Mutating a nanobody against a TNase-like protein

The target is a TNase-like domain-containing protein from Rhodospirillales.

Target sequence: MIDGDTIEIHGTRIRLFGIDAPEGRQLCKDASGKDYRCGQKAAFALADHIGAGTVSCDARDIDRYGRTVAVCHLGAEDLNAWMVAQGWAVAYRHYSKDYVQQEDTAKSAKLGVWAGSFEWPWDWRHNN

Starting nanobody, numbered sequentially along the chain: QVQLVESGGGLVQAGDSLRLACAASGITNGIYIFGWFRQAPGKEREYIARIRVSSGKTYYADSVKGRYTISRDNAKNTAYLQMNSLKPEDTANYYCAAVVQIRKSGVTVIEQYWGQGTQVTVSS

The two are predicted to dock like this:
Amino acid sequence: MIDGDTIEIHGTRIRLFGIDAPEGRQLCKDASGKDYRCGQKAAFALADHIGAGTVSCDARDIDRYGRTVAVCHLGAEDLNAWMVAQGWAVAYRHYSKDYVQQEDTAKSAKLGVWAGSFEWPWDWRHNN
Amino acid sequence: QVQLVESGGGLVQAGDSLRLACAASGITNGIYIFGWFRQAPGKEREYIARIRVSSGKTYYADSVKGRYTISRDNAKNTAYLQMNSLKPEDTANYYCAAVVQIRKSGVTVIEQYWGQGTQVTVSS
Repeated sequence: MIDGDTIEIHGTRIRLFGIDAPEGRQLCKDASGKDYRCGQKAAFALADHIGAGTVSCDARDIDRYGRTVAVCHLGAEDLNAWMVAQGWAVAYRHYSKDYVQQEDTAKSAKLGVWAGSFEWPWDWRHNN
Repeated sequence: QVQLVESGGGLVQAGDSLRLACAASGITNGIYIFGWFRQAPGKEREYIARIRVSSGKTYYADSVKGRYTISRDNAKNTAYLQMNSLKPEDTANYYCAAVVQIRKSGVTVIEQYWGQGTQVTVSS
């Protein structure tokens, strides 16, 4: 099972370190102001990007929900960075500043959620 | 096969100490993290401590901070949880978790394992 900031490898759910993707039920606004399921779209973007490739992960923590928290790679490519660079996750600055530059780039290029408007995923979780 | 076995649980009195151990076997590449969780009857599982094996960096939940110490012995692939000043509210089944590096068919992956738990009962 994959969503925008969580993947499953060999029965282990892995949360991507330092990033926060829209929740599965979260809606965003596109460039024309229409609602779309941005959490679902983020998850599909990650799944599509991985394809049949092999993902390797370096664990950083276990979170309070018992999930492994890691930085994951598709070959040499940092998937955590890729999600932010495409605009399908935001940098989770509370935990790390590693992905702030990728976020700035995605924001300037109006990629993913930056093409319209959205509630920050941590605010959305708090309000829903 | 990777297995985690907890030990050291038992019945003690308030104010006593206990030391839990979590022994990991079947390790081929290494362990990233040991964590300890607990679950009291009728309550949700609580994350209480973890240690990063390489650095020794620790985390403790507020409920146990100052009373519990997590440590590890890398040579034995074992984590310990020293529990001091035990209270009746510490009564729970204590579970060890480990994030393990596994090599499969030339590829390095990570997997998370759980032990079966060890019961700690603190009487007043």

All structures and binding outcomes here are computational predictions, and none has been measured.

In round 1, introducing Arg50→Asn + Thr108→Asn leaves predicted affinity about the same. In CDR2, Asn50 trades arginine's salt bridge to target Asp61 for hydrogen bonds to that residue and the target's Ile62 backbone, while binder Tyr47 loses its contacts with target Ile62 and Asp63. These changes may offset each other. CDR3 residue 108 only grazes target Ser56 either way, and the starting sequence remains the working design.

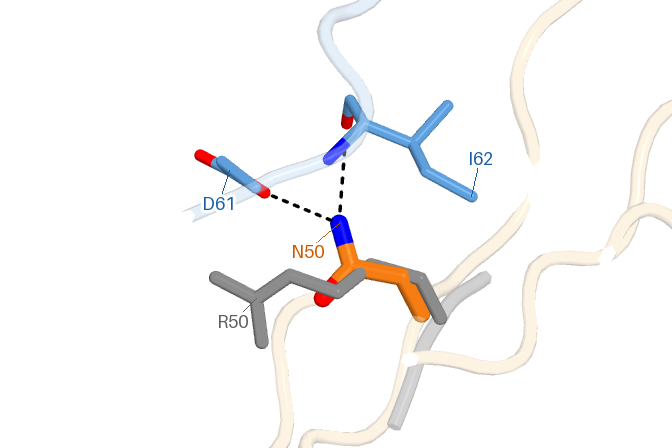
Arg50→Asn beside target Asp61 and Ile62, with the old side chain gray, the new one orange and target residues blue. These views use one predicted model apiece and draw its polar contacts as dashes; the discussion ignores those that don't recur across predictions.

In round 2, Tyr32→Phe + Gly35→Arg greatly weakens predicted binding. In CDR1, Tyr32 hydrogen-bonds to target Asp58 and rests against target Ala59, while Gly35 just reaches target Ile62. Phenylalanine lacks the hydroxyl and arginine adds bulk and charge, but the variant cannot be placed reliably and neither mutation can be singled out.

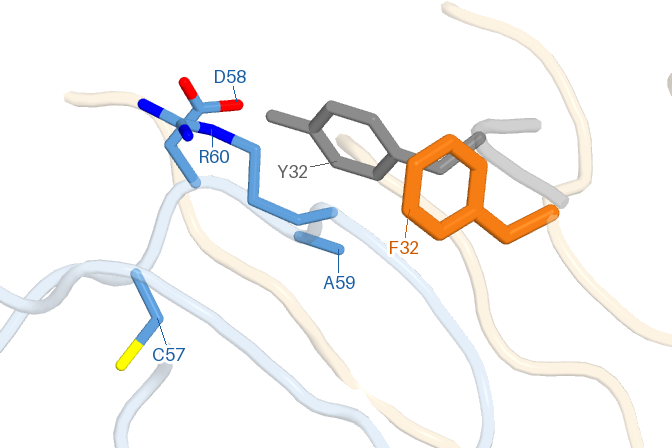
Tyr32→Phe beside target Cys57, Asp58, Ala59 and Arg60.

Round 3 tests Tyr32→Val + Gly35→Asn, and modelled binding moves sharply downward. No dependable complex emerges. Giving binder position 35 a side chain may crowd target Ile62, although the simultaneous loss of the tyrosine clouds that reading.

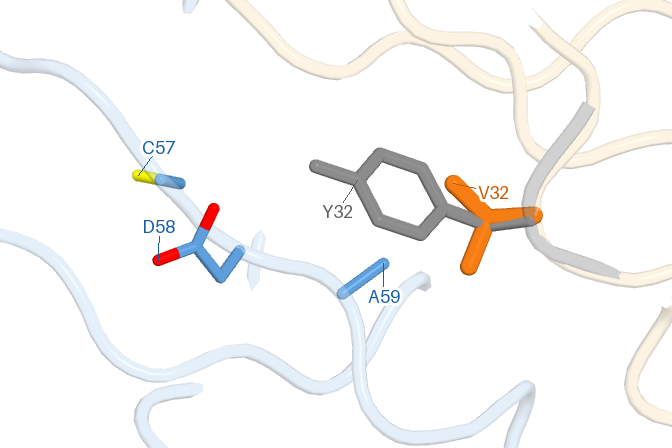
Tyr32→Val laid onto the earlier design's pose, near target Cys57, Asp58 and Ala59.

In round 4, Ile33→Arg in the binder severely weakens predicted binding. This CDR1 isoleucine lies against target Asp61 and Ile62. Arginine could in principle pair with the aspartate, yet it yields no reliable binding mode, suggesting that a compact nonpolar group fits better.

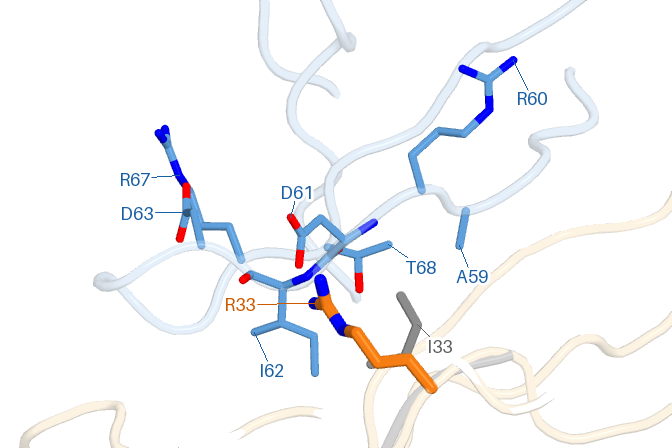
Ile33→Arg laid onto the earlier design's pose, among target residues including Asp61, Ile62 and Asp63.

Introduced into the working design in round 5, Lys104→Gln produces little net change in computed binding. Both side chains at this CDR3 position merely brush target His10, so the charge seems dispensable. A new hydrogen bond from the binder's Thr108 backbone to target Ser56 brings no evident advantage, and Lys104 stays.

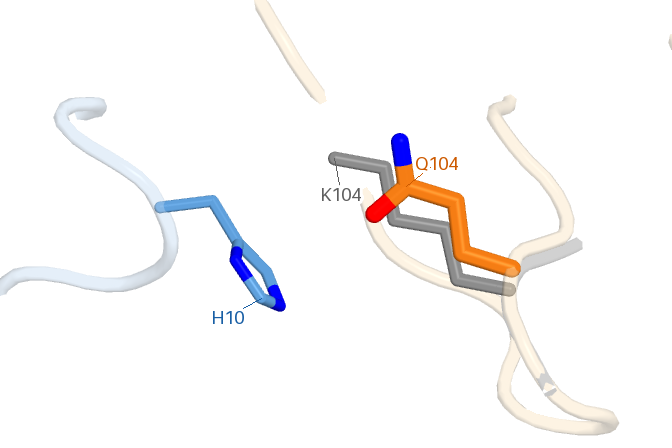
Lys104→Gln near target His10.

In round 6, the Arg52→Tyr + Glu111→Tyr variant's engagement with the target is predicted to fade sharply. Arg52, in CDR2, forms a salt bridge with target Asp61 and a hydrogen bond to the target's Arg60 backbone, while CDR3 Glu111 leans on target His10. Losing the charge pair is a plausible cause, as is the bulk of either ring, but the variant's placement is too uncertain to tell.

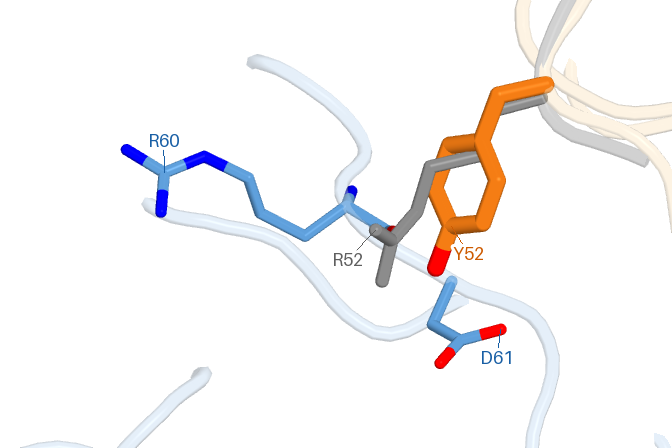
Arg52→Tyr laid onto the earlier design's pose, beside target Arg60 and Asp61.

Introducing Arg50→Lys + Thr108→Pro in round 7 decreases predicted affinity. Lys50 keeps the salt bridge to target Asp61 and adds packing and a hydrogen bond at target Ile62, whereas Pro108 has no lasting contact. Binder Tyr32 loses its hydrogen bond to target Asp58, and binder Tyr47 again releases target Ile62 and Asp63. These losses may outweigh the gains, and proline may also constrain CDR3 unfavorably.

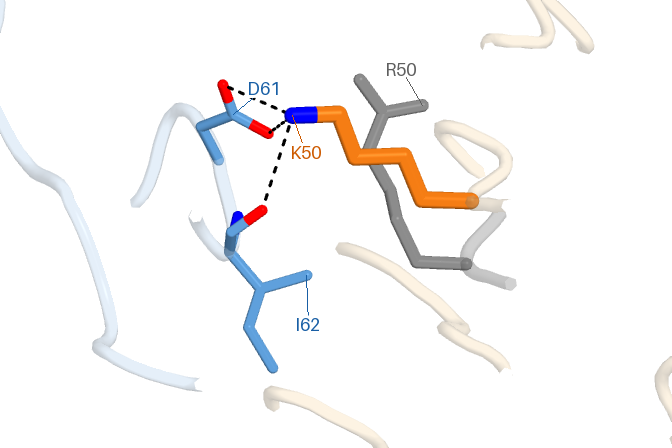
Arg50→Lys beside target Asp61 and Ile62.

In round 8, Val109→Ile + Ile110→Val improves predicted binding. CDR3 residue 109 still meets target His10, and the shorter Val110 keeps target Ile14 and Cys57 while giving up Ala59. Nearby, binder Val107 gains packing with target Ser56, and the backbones of binder Thr108 and target Cys57 form a hydrogen bond. Redistributing the bulk may let the loop settle along this target strand. Both mutations enter the working design.

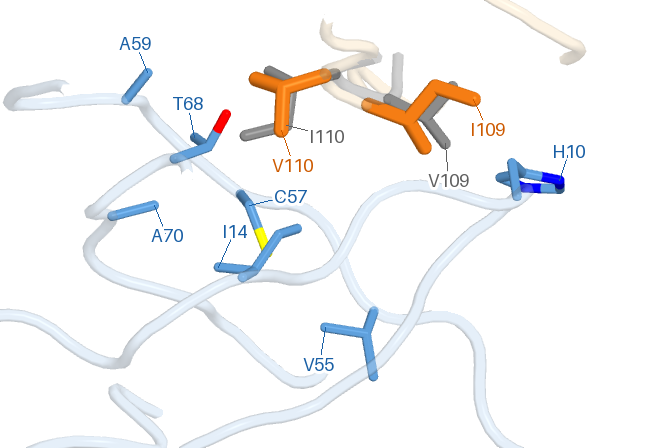
Val109→Ile + Ile110→Val among target residues including His10, Ile14, Cys57 and Ala59.

Round 9 brings Tyr32→Leu + Gly35→Ile, and expected binding falls steeply. Leucine cannot reproduce tyrosine's hydrogen bond to target Asp58, and isoleucine puts a branched group where glycine sits near target Ile62. Crowding is again possible, though there is no trustworthy complex to confirm it.

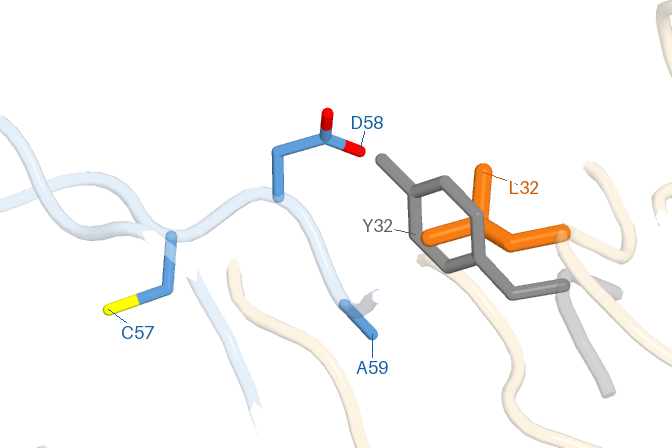
Tyr32→Leu beside target Cys57, Asp58 and Ala59.

In round 10, Val107→Met in CDR3 weakens modelled binding. Valine touches both Thr54 and Ser56 of the target, whereas methionine retains only Thr54. A short, branched side chain apparently covers this patch better than a long, flexible one.

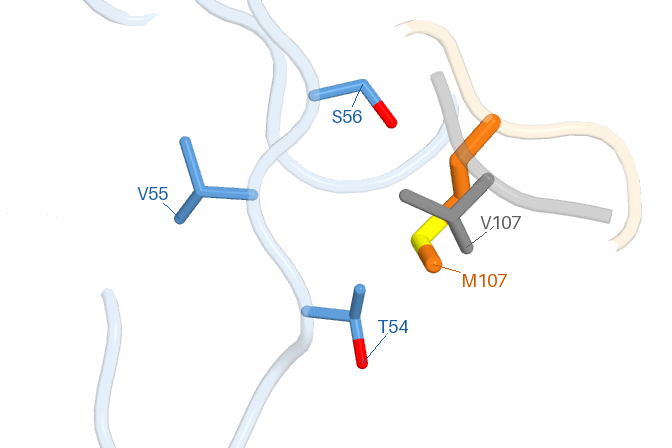
Val107→Met beside target Thr54, Val55 and Ser56.

Introduced into the working design in round 11, Val99→Leu + Glu111→Asp produces a large loss in predicted binding. CDR3 Val99 nestles against target Ile62 and Thr68, while Glu111 now only skims target His10 and Thr12. Leucine may overfill valine's space, but the variant has no well-defined placement, and the shorter acid could also contribute.

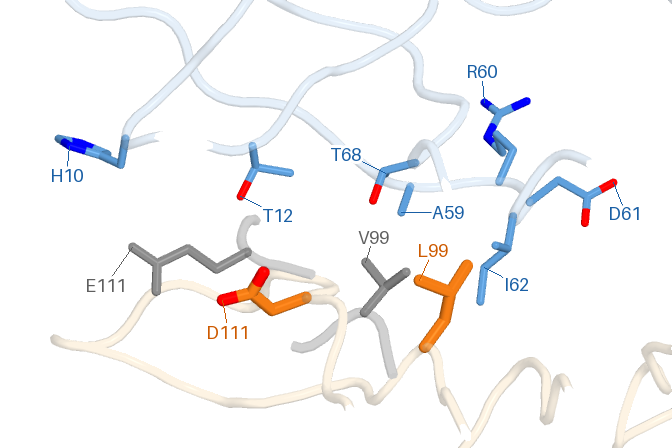
Val99→Leu + Glu111→Asp among target residues including His10, Thr12, Ile62 and Thr68.

In round 12, the Tyr32→Arg + Gly35→Ser variant's engagement is expected to diminish greatly. Although arginine might complement target Asp58 and serine is small, no credible complex results. Every replacement of binder Gly35 has fared badly, hinting at little room near target Ile62, but each has come with a mutation of Tyr32.

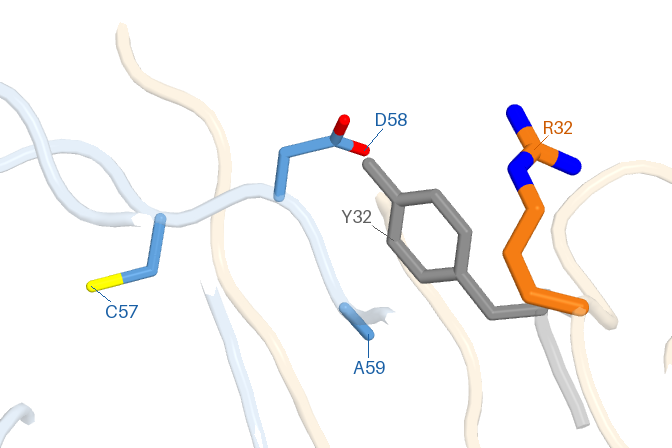
Tyr32→Arg beside target Cys57, Asp58 and Ala59.

Introducing Ala97→Gly in round 13 greatly decreases predicted affinity. Ala97, at the base of CDR3, makes only glancing contact with target Ile62, so the contacts do not explain why the variant lacks a reliable pose. The methyl group may help support the loop.

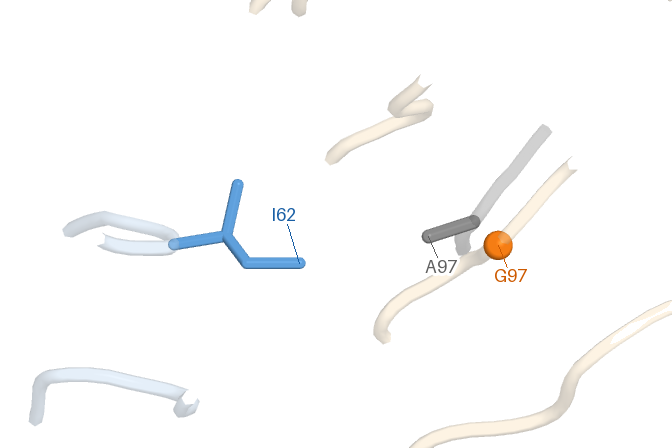
Ala97→Gly near target Ile62.

In round 14, Arg50→Ala + Val99→Ser strongly weakens computed binding. Alanine removes the salt bridge to target Asp61, and serine puts a small polar group where valine meets target Ile62 and Thr68. Either loss could account for the absence of a convincing complex.

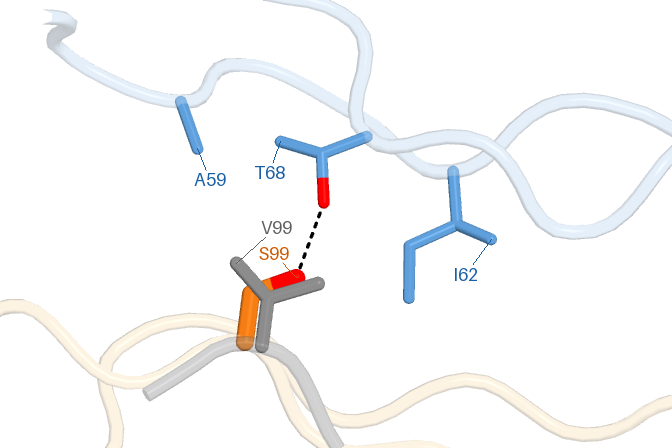
Val99→Ser near target Ala59, Ile62 and Thr68.

Round 15 tests Thr108→Asn, and predicted binding moves upward. Asn108 preserves the backbone pairing with target Cys57, and its backbone also bonds to target Ser56. Its amide, reaching farther than threonine's hydroxyl, hydrogen-bonds to target Asp58 and the Cys57 backbone. The mutation joins the working design. It brought no overall gain in round 1, perhaps because Arg50→Asn masked it or because it needs the loop arrangement from round 8.

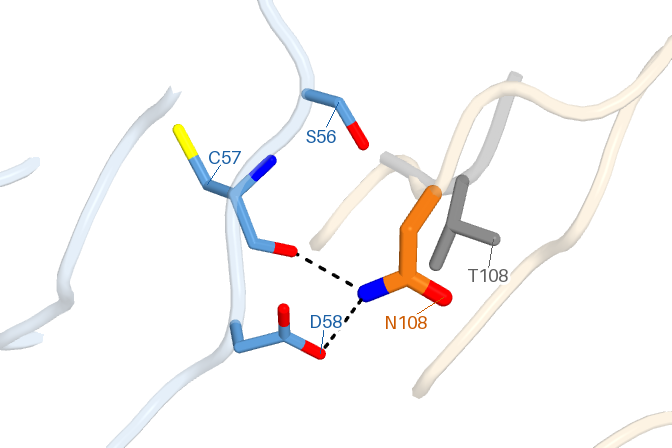
Thr108→Asn beside target Ser56, Cys57 and Asp58.

In round 16, Ser105→Gly in CDR3 leaves modelled binding essentially as it is. Neither residue makes persistent contact with the target, which probably explains the indifference. Ser105 is retained.

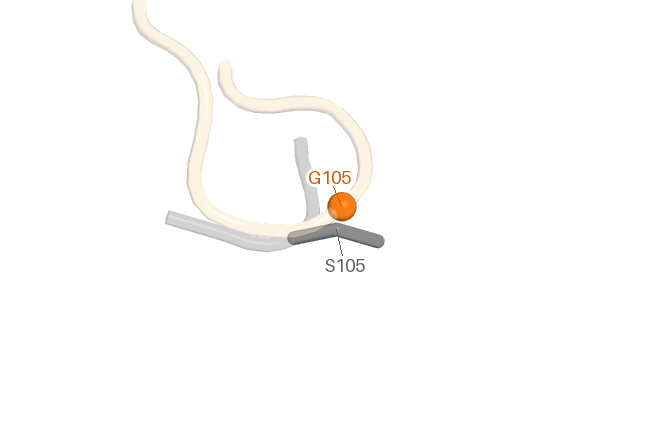
Ser105→Gly, with no target residue near enough to draw.

Introduced into the working design in round 17, Tyr32→Val + Phe34→Tyr produces a gain in predicted binding. Val32 gives up target Asp58 and scarcely reaches Ala59, while CDR1 residue 34 has no stable target contact before or after. Binder Gln101 now hydrogen-bonds to target Asp58 and the Ala59 backbone, possibly using space vacated by the ring at 32. This seems to outweigh the packing lost by binder Ile33 and Tyr47 at target Ile62 and Asp63, respectively, and the lost bond from binder Asn108's amide to target Cys57. Both mutations are kept, and neither can take sole credit. Because Val32 is tolerated here, Gly35→Asn becomes the likelier cause of the loss in round 3.

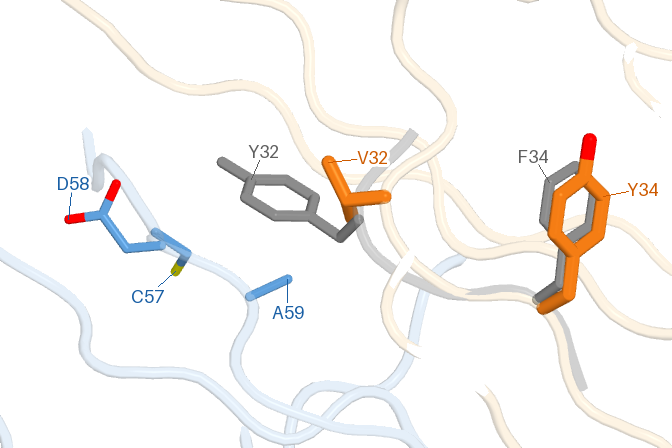
Tyr32→Val + Phe34→Tyr with target Cys57, Asp58 and Ala59.

The best design carries Tyr32→Val + Phe34→Tyr + Thr108→Asn + Val109→Ile + Ile110→Val. Its interface is modelled with confidence, and it is predicted to bind far better than the starting nanobody.

Final sequence: QVQLVESGGGLVQAGDSLRLACAASGITNGIVIYGWFRQAPGKEREYIARIRVSSGKTYYADSVKGRYTISRDNAKNTAYLQMNSLKPEDTANYYCAAVVQIRKSGVNIVEQYWGQGTQVTVSS

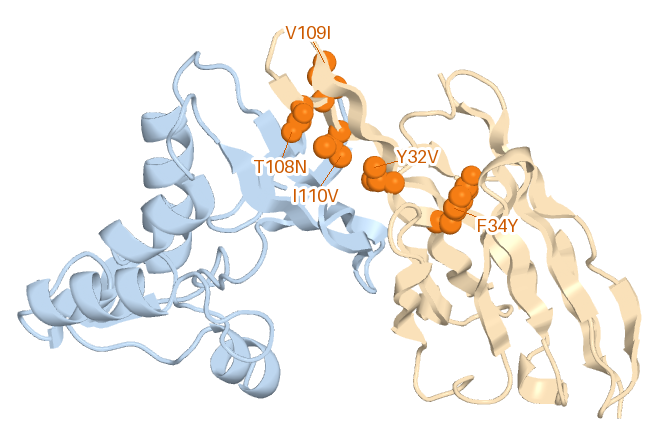
The final complex, with the target pale blue, the binder pale orange and side chains that differ from the start as orange spheres.

The predictions favor a binder whose CDR3 follows the target strand from Ser56 to Ala59, with compact valines at binder positions 107 and 110, backbone pairing at 108, and the amides of Asn108 and Gln101 facing target Asp58. Around target Asp61 and Ile62, they favor binder arginines at 50 and 52 and nonpolar Ile33 and Val99. The binder's framework residues Phe37, Arg45, Tyr47 and Trp114, together with CDR3 Gln112, contact the target between Ile62 and Thr68, though their replacement is untested.

Binder position 32 can be small, at least alongside Tyr34, and positions 104 and 105 tolerate the substitutions tried. The predictions disfavor arginine at 33, glycine at 97 and methionine at 107. On the less certain evidence of paired mutations, they also argue against adding a side chain at 35, resizing Val99, replacing Glu111 or placing proline at 108.